Side-chain replacements in a minibinder against a PEGA domain-containing protein

The target was a PEGA domain-containing protein, with the sequence: MKNTFLIIFSLLFMLSCDTNDDCAATDPREPAINIRIVDTAGNSLIGENNIYKPSEITLSRGSQEIFLIFNEYNEETYIKLYYPEMESEKDYQLKLNDQEIDILNLRLKNLEGECFDFLSMESFSINGEEIQLDNNSYSYIIRK

The starting minibinder was: RKYSEKEREIIEEGLEILRKAFRKLRREKTEEARKEVIEEVKEAIEKVKDLFSEQEKKQFERLKRKAEEDPDSVEDVILIVLDMLREALYGQ

Predicted complex (target, then binder):
């Protein structure tokens, strides 16, 4: 009985390995972070009628521009940042408008997954200050 | 936004085009496969974009341009468009 249990357990482990080899059927997801920009009262500052217009917000470093997605939740516009092309611990210019640029810096760790590698977000910094993920909104909040 | 059954079928067709394109790119790491995948990404976007808001249409056009101008980015473009379509169908 003891040896039979070990053999069956080993066979189950081998079947799990075979199942993991079917990466082509995996429905992959791209890691991203949500970024909010708010005033002292917590009101969103991003919007076509707000101080930071989506059409004016860019993220770049040198000649590289990082594509930004703007989503809405509860009438608030926020940035959804996909970071697979960003370099860890490099300063990016977050241009909010013609008068205001913040320095965005991410620490990223490459993790090897079964089907593909991905970048894990280790830290988020604005103008040299690390900002913690807000657990209530699941976002990084830039306060102005 | 709620989509009709017909609209959902169109979005699901776009999803399947993108999933097949992603699998092709991962299986065949050649320049020829990459060119085919870029065209498939454009096809999927054109199929679905009229169902989306004006802001989302602009984002789709920028994603098409990124894939055309920076072919090395096409895998990331596929993943972003997949997320947009999954969010439309399933809410996250």
């Amino acid at each position: 009985m003891k040896n039979t249990f070990l053999i069956i357990f080993s066979l189950l482990f081998m079947l799990s390995c075979d199942t993991n080899d079917d990466c082509a059927a995996t429905d992959p997801r791209e890691p991203a972070i949500n970024i909010r920009i708010v005033d002292t009262a917590g009101n969103s500052l991003i919007g076509e009628n707000n101080i930071y217009k989506p059409s004016e917000i860019t993220l770049s470093r040198g000649s590289q521009e990082i594509f930004l997605i703007f989503n809405e939740y509860n009438e608030e516009t926020y940035i959804k940042l996909y970071y697979p092309e960003m370099e860890s611990e490099k300063d990016y210019q977050l241009k909010l408008n013609d008068q205001e640029i913040d320095i965005l810096n991410l620490r990223l760790k490459n993790l090897e997954g079964e089907c593909f590698d991905f970048l894990s977000m280790e830290s988020f910094s604005i103008n040299g200050e690390e900002i913690q993920l807000d657990n209530n909104s699941y976002s990084y909040i830039i306060r102005k | 936004r709620k989509y009709s059954e017909k609209e959902r079928e169109i979005i699901e067709e776009g999803l399947e085009i993108l999933r097949k394109a992603f699998r092709k790119l991962r299986r065949e790491k050649t320049e020829e496969a990459r060119k085919e995948v870029i065209e498939e990404v454009k096809e999927a976007i054109e199929k679905v974009k009229d169902l989306f808001s004006e802001q989302e249409k602009k984002q789709f056009e920028r994603l098409k341009r990124k894939a055309e101008e920076d072919p090395d980015s096409v895998e990331d473009v596929i993943l972003i468009v997949l997320d947009m379509l999954r969010e439309a169908l399933y809410g996250q």

All structures were computed, and each effect on binding was a prediction from the modelled interface, not a measurement.

The first candidate changed leucine 79 to phenylalanine and was annotated as affinity-reducing in the prediction. Leu79, on the binder's fourth helix, had rested against Pro28 and Glu30 in a target loop. The variant could not be placed reliably, perhaps because a rigid ring fitted this spot less well than leucine. The starting sequence remained the working design.

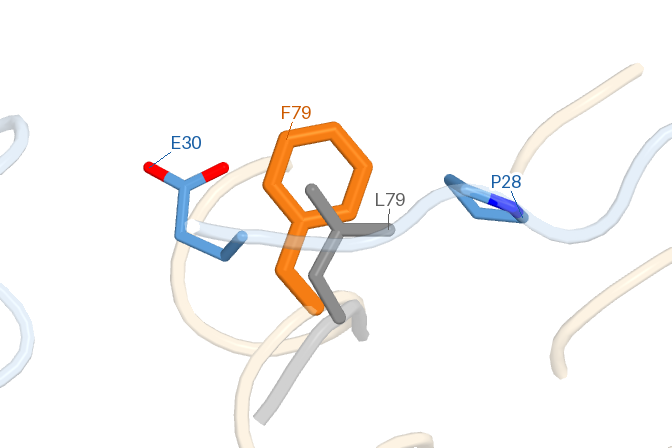
Leucine 79 to phenylalanine near target Pro28 and Glu30, with the old side chain gray, the new one orange and target residues blue. Here and below, any dashes link polar atoms that lie close in one sampled model; only those that persist from model to model count as bonds in the text.

With arginine 26 to histidine and leucine 79 to phenylalanine together, the binder was expected to bind much less strongly. Arg26, on the first helix, had hydrogen-bonded to the backbone of target Cys115 and leaned on Phe116. No dependable pose emerged. The drop exceeded that for Phe79 alone, suggesting that the shorter histidine carried its own cost.

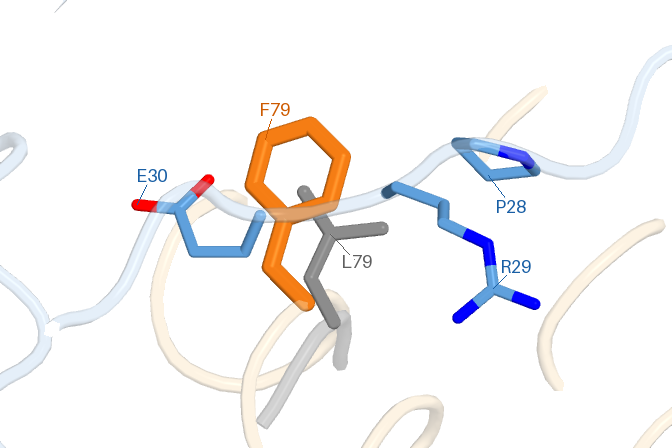
Leucine 79 to phenylalanine beside target Pro28, Arg29 and Glu30.

After isoleucine 80 to methionine and glutamine 92 to methionine, predicted binding deteriorated. Ile80, on the fourth helix, had sat against the target's Ile69 and Tyr82, while Gln92, at the binder's tail, had no lasting contact. The new arrangement was uncertain. Losing a compact hydrophobic contact at 80 was the likelier cause, though the replacements were not separated.

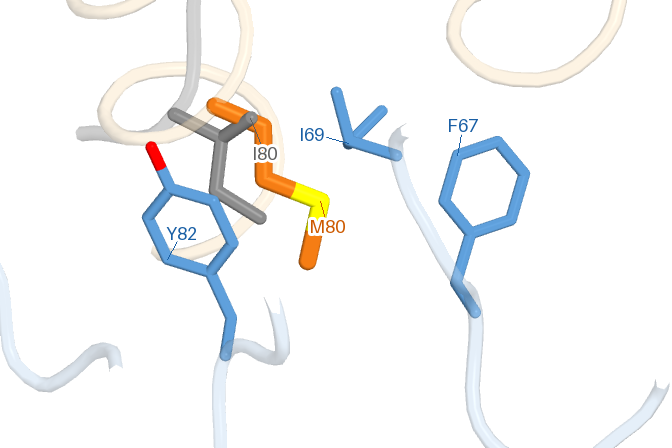
Isoleucine 80 to methionine with target Phe67, Ile69 and Tyr82.

For glutamine 55 to arginine with lysine 58 to glutamate, both on the third helix, the modelled interface was better than that of the working design. Gln55 had hydrogen-bonded to the backbone of target Phe70; Arg55 instead formed salt bridges with target Glu48 and Glu72. Position 58 had no steady partner before or after. Charge pairing plausibly helped, but neither replacement was tried alone. Both were carried forward as the new working design.

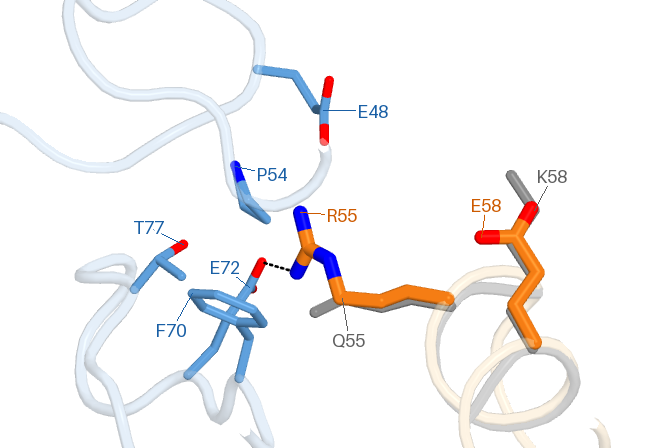
Glutamine 55 to arginine and lysine 58 to glutamate, with target Glu48, Pro54, Phe70, Glu72 and Thr77.

The candidate with leucine 79 to tyrosine and leucine 82 to tryptophan behaved in the model as a severely compromised binder. Both leucines had touched target Pro28. Tyr79 kept that contact and exchanged Glu30 for Arg29 and Pro31, while Trp82 added Asp27. Elsewhere, binder Arg55 lost its bridge to Glu72 and binder Gln59 its hydrogen bond to the Phe70 backbone. The two large rings may have shifted the binder, gaining local contacts at the expense of distant ones.

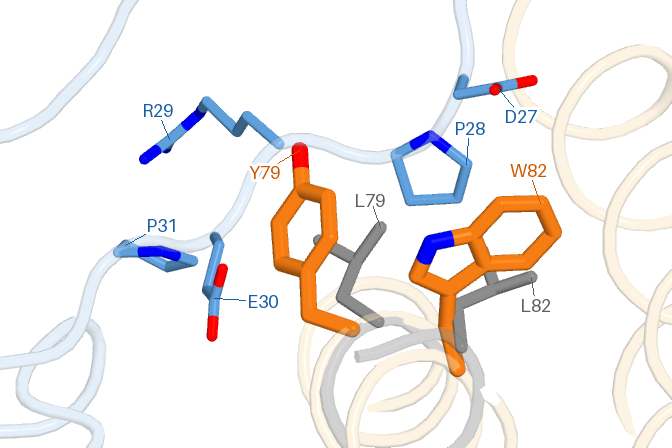
Leucine 79 to tyrosine and leucine 82 to tryptophan along target Asp27 to Pro31.

Were the binder to take on arginine 19 to proline, the predicted result would be a large loss of binding. Arg19 had formed a salt bridge from the first helix to target Asp27. Proline has no charge to offer and tends to disrupt helices, and either could explain why the variant found no convincing position.

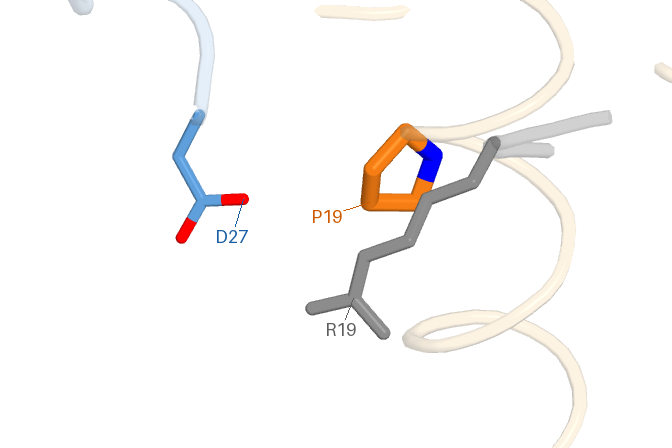
Arginine 19 to proline near target Asp27.

Glutamine 59 to leucine with isoleucine 80 to leucine was classed computationally as strongly affinity-reducing. Gln59, on the third helix, had touched target Ile69 and bonded to the Phe70 backbone, and Ile80 had met Ile69 and Tyr82. Leucine cannot make that side-chain hydrogen bond and branches differently from isoleucine. With the pose unresolved, the loss could not be assigned to either replacement.

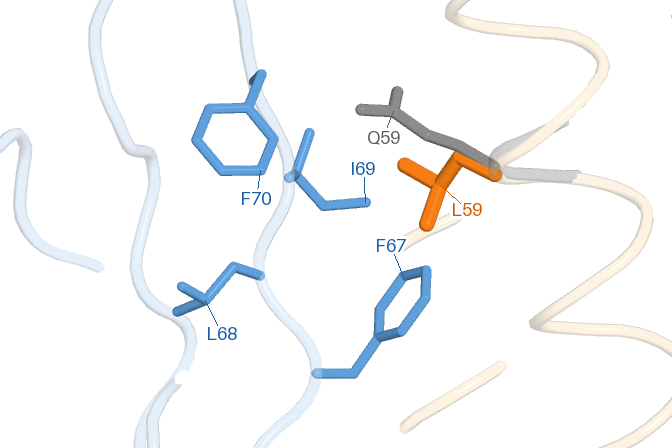
Glutamine 59 to leucine, laid onto the earlier pose, with target Phe67, Leu68, Ile69 and Phe70.

Edited from arginine 26 to phenylalanine, the binder was predicted to bind far less strongly. In the working design Arg26 lay against target Phe116, which might seem a natural partner for another ring, yet the variant did not settle reliably on the target. As with histidine, the position appeared to miss arginine's reach, flexibility or charge.

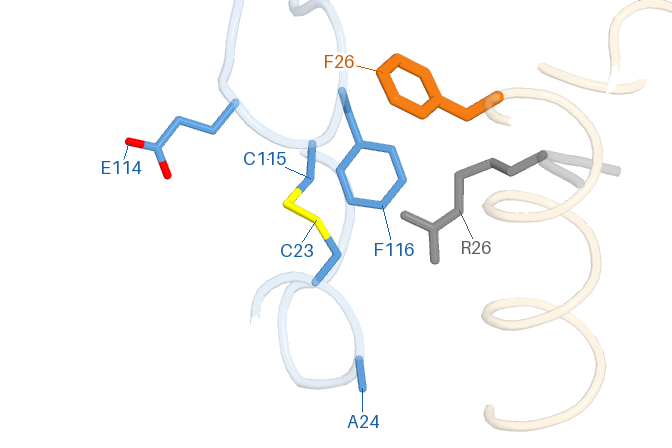
Arginine 26 to phenylalanine with target Cys23, Ala24, Glu114, Cys115 and Phe116.

Following arginine 26 to alanine and isoleucine 80 to aspartate, computed binding fell sharply. Alanine removed most of the side chain that had met target Phe116, and aspartate brought a charge to the position facing target Ile69 and Tyr82, where shedding its water would be costly. Either could have been responsible, and no trustworthy pose was available to distinguish them.

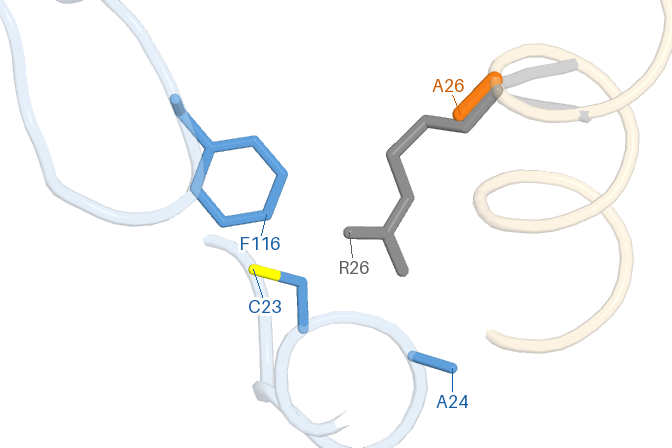
Arginine 26 to alanine, laid onto the earlier pose, with target Cys23, Ala24 and Phe116.

With leucine 79 to aspartate, the predicted interface was worse than the working design's. Asp79 still touched target Pro28 and Glu30, but now put a negative charge beside that of Glu30, and binder Asp76 lost contact with target Pro84. Repulsion probably contributed. Taken with the phenylalanine result, this suggested that the site preferred a nonpolar side chain of moderate size.

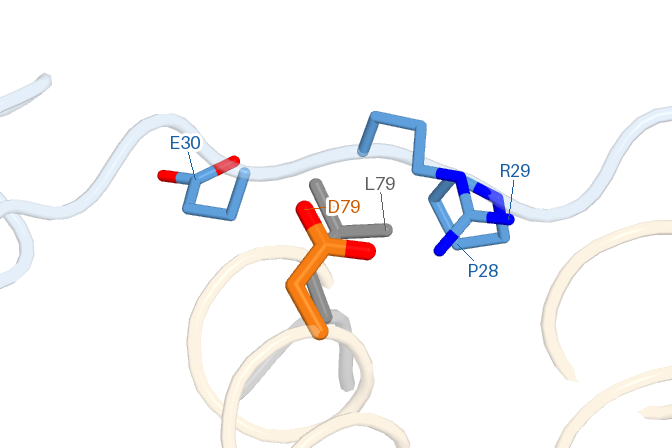
Leucine 79 to aspartate beside target Pro28, Arg29 and Glu30.

The arginine 86 to lysine candidate was modelled as a badly compromised binder. From the fourth helix, Arg86 had formed a salt bridge with target Asp27, hydrogen-bonded to the Pro28 backbone and lain against Asp27 and Arg29, despite sharing the latter's charge. Lys86 kept only the salt bridge. Positive charge alone seemed insufficient, probably because arginine's flat guanidinium group can pack and donate several hydrogen bonds at once.

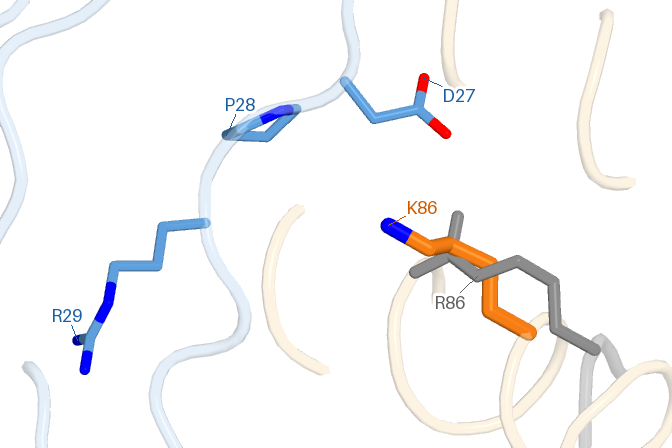
Arginine 86 to lysine with target Asp27, Pro28 and Arg29.

Changing isoleucine 80 to tryptophan would, by prediction, bring a large loss of binding. The binder's placement became uncertain, so no new contacts could be read. The indole ring was probably too large for the space against target Ile69 and Tyr82. Along with the earlier paired replacements, this pointed to a need for isoleucine's particular shape.

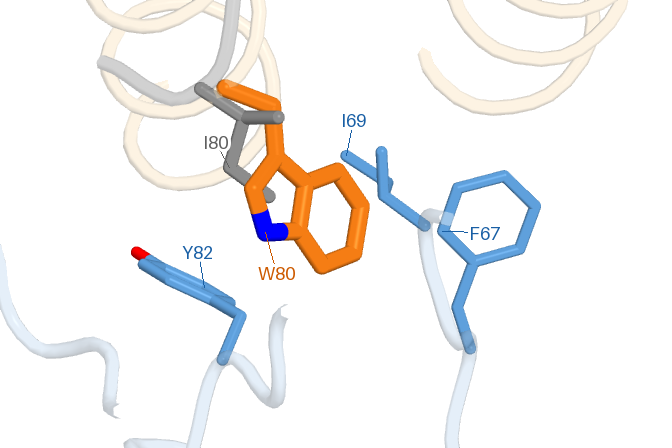
Isoleucine 80 to tryptophan with target Phe67, Ile69 and Tyr82.

Leucine 82 to tyrosine received a computed annotation of affinity-reducing. Tyr82 on the binder touched target Pro28 as leucine had, but binder Arg86, one helical turn away, lost its packing against Asp27 and its hydrogen bond to the Pro28 backbone. The ring seemed to disturb its neighbor without adding a partner.

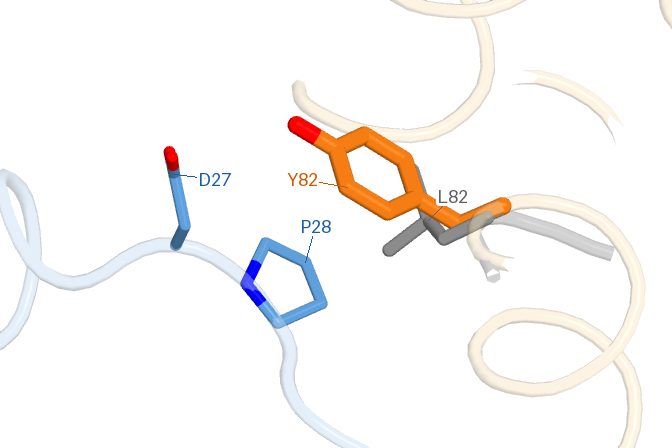
Leucine 82 to tyrosine near target Asp27 and Pro28.

Given arginine 55 to lysine and leucine 79 to isoleucine, the binder was expected to hold the target much less strongly. Both replacements were chemically conservative, yet no clear pose remained. Lysine may have reached target Glu48 and Glu72 less well, or isoleucine's branch near the backbone may have fitted poorly against target Pro28 and Glu30. Their effects were not separable.

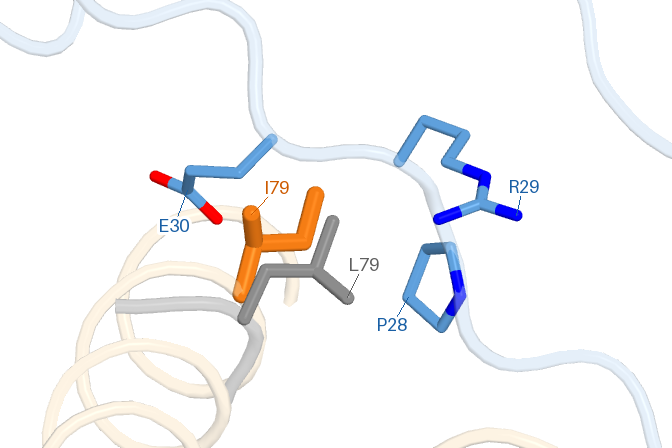
Leucine 79 to isoleucine beside target Pro28, Arg29 and Glu30.

After arginine 62 to tyrosine, on the third helix, modelled binding deteriorated greatly. Tyr62 lay against target Phe67 just as arginine had. Around it, binder Leu63 lost Phe67, Gln59 lost its bond to the Phe70 backbone, and Arg55 lost its bridge to Glu72, although a few contacts appeared elsewhere. The helix may have been displaced, but the contacts did not fully explain so large a drop.

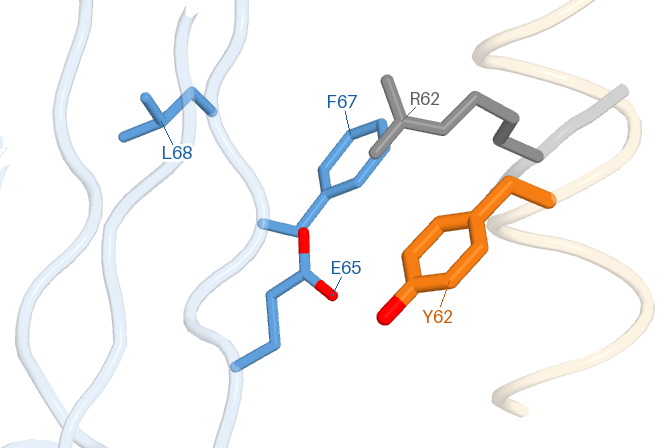
Arginine 62 to tyrosine with target Glu65, Phe67 and Leu68.

For leucine 63 to phenylalanine with arginine 86 to glutamine, the computed interface was far poorer than the working design's. Leu63 had touched target Phe67, and Arg86 had engaged target Asp27, Pro28 and Arg29. The variant lacked a reliable pose. Since even lysine had fared badly at 86, neutral glutamine was a likely cause, leaving the effect of Phe63 unknown.

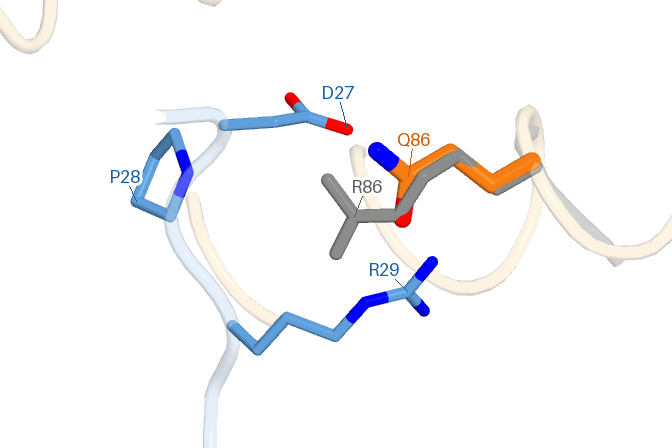
Arginine 86 to glutamine, laid onto the earlier pose, with target Asp27, Pro28 and Arg29.

The glutamine 59 to phenylalanine candidate behaved in the prediction as a greatly improved binder. Gln59 had offered contact with target Ile69 and a hydrogen bond to the Phe70 backbone; Phe59 gave up that bond and nestled against Phe67, Ile69 and Tyr82. Binder Arg55 lost its bridge to Glu72, but now lay against Phe67 and Phe70 and bonded to the Leu68 backbone, while binder Leu63 lost Phe67. The ring apparently filled a hydrophobic patch that glutamine had only partly covered. Leucine had been tried here only alongside a change at 80, so whether a ring was essential remained open. Phe59 was kept.

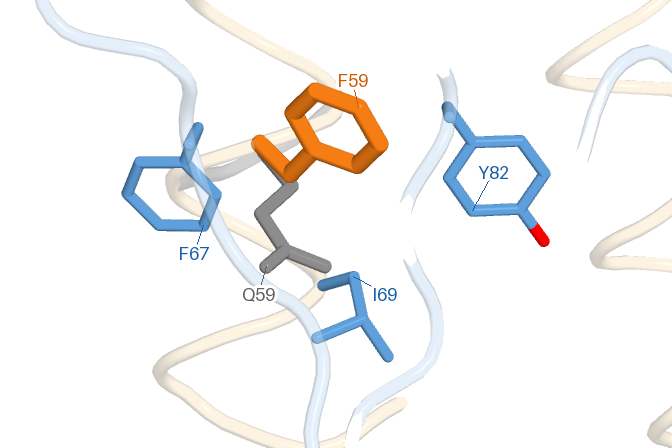
Glutamine 59 to phenylalanine, with the old binder laid onto the new pose, beside target Phe67, Ile69 and Tyr82.

The best design overall combined glutamine 55 to arginine, lysine 58 to glutamate and glutamine 59 to phenylalanine. It had a confidently modelled interface and was predicted to bind far better than the start.

Its sequence was: RKYSEKEREIIEEGLEILRKAFRKLRREKTEEARKEVIEEVKEAIEKVKDLFSEREKEFFERLKRKAEEDPDSVEDVILIVLDMLREALYGQ

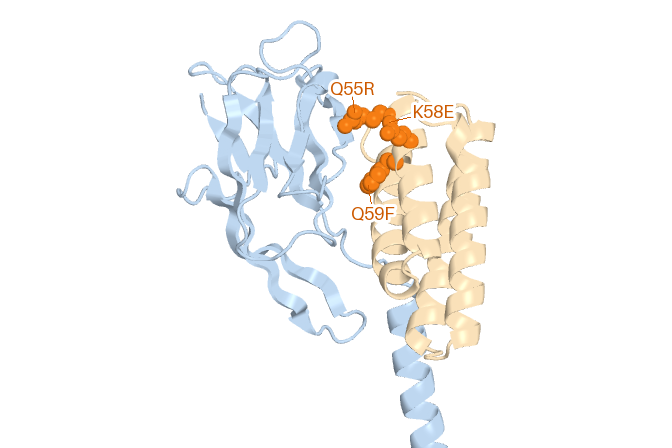
The whole final complex, with the target pale blue, the binder pale orange and side chains differing from the start as orange spheres.

The predictions favored hydrophobic coverage of the target's Phe67, Ile69 and Tyr82, with phenylalanine at binder position 59 and compact isoleucine at 80. They also favored the pair Arg55 and Glu58, which both ended up against Phe67, and arginine over tyrosine at 62, where it finally formed a salt bridge with target Glu65. Binder Lys66 paired with target Glu85, and Asp83 and Glu87 with target Lys80, though these positions were never varied.

At the target loop from Asp27 to Pro31, the predictions favored leucines at binder positions 79 and 82 against Pro28 and arginines at 19 and 86 to pair with Asp27, with Arg26 against target Phe116. They disfavored aromatic rings at 26, 62, 79, 80 and 82, a negative charge at 79, proline at 19 and lysine in place of Arg86. A ring was predicted to help only at 59, where it met a cluster of hydrophobic target side chains.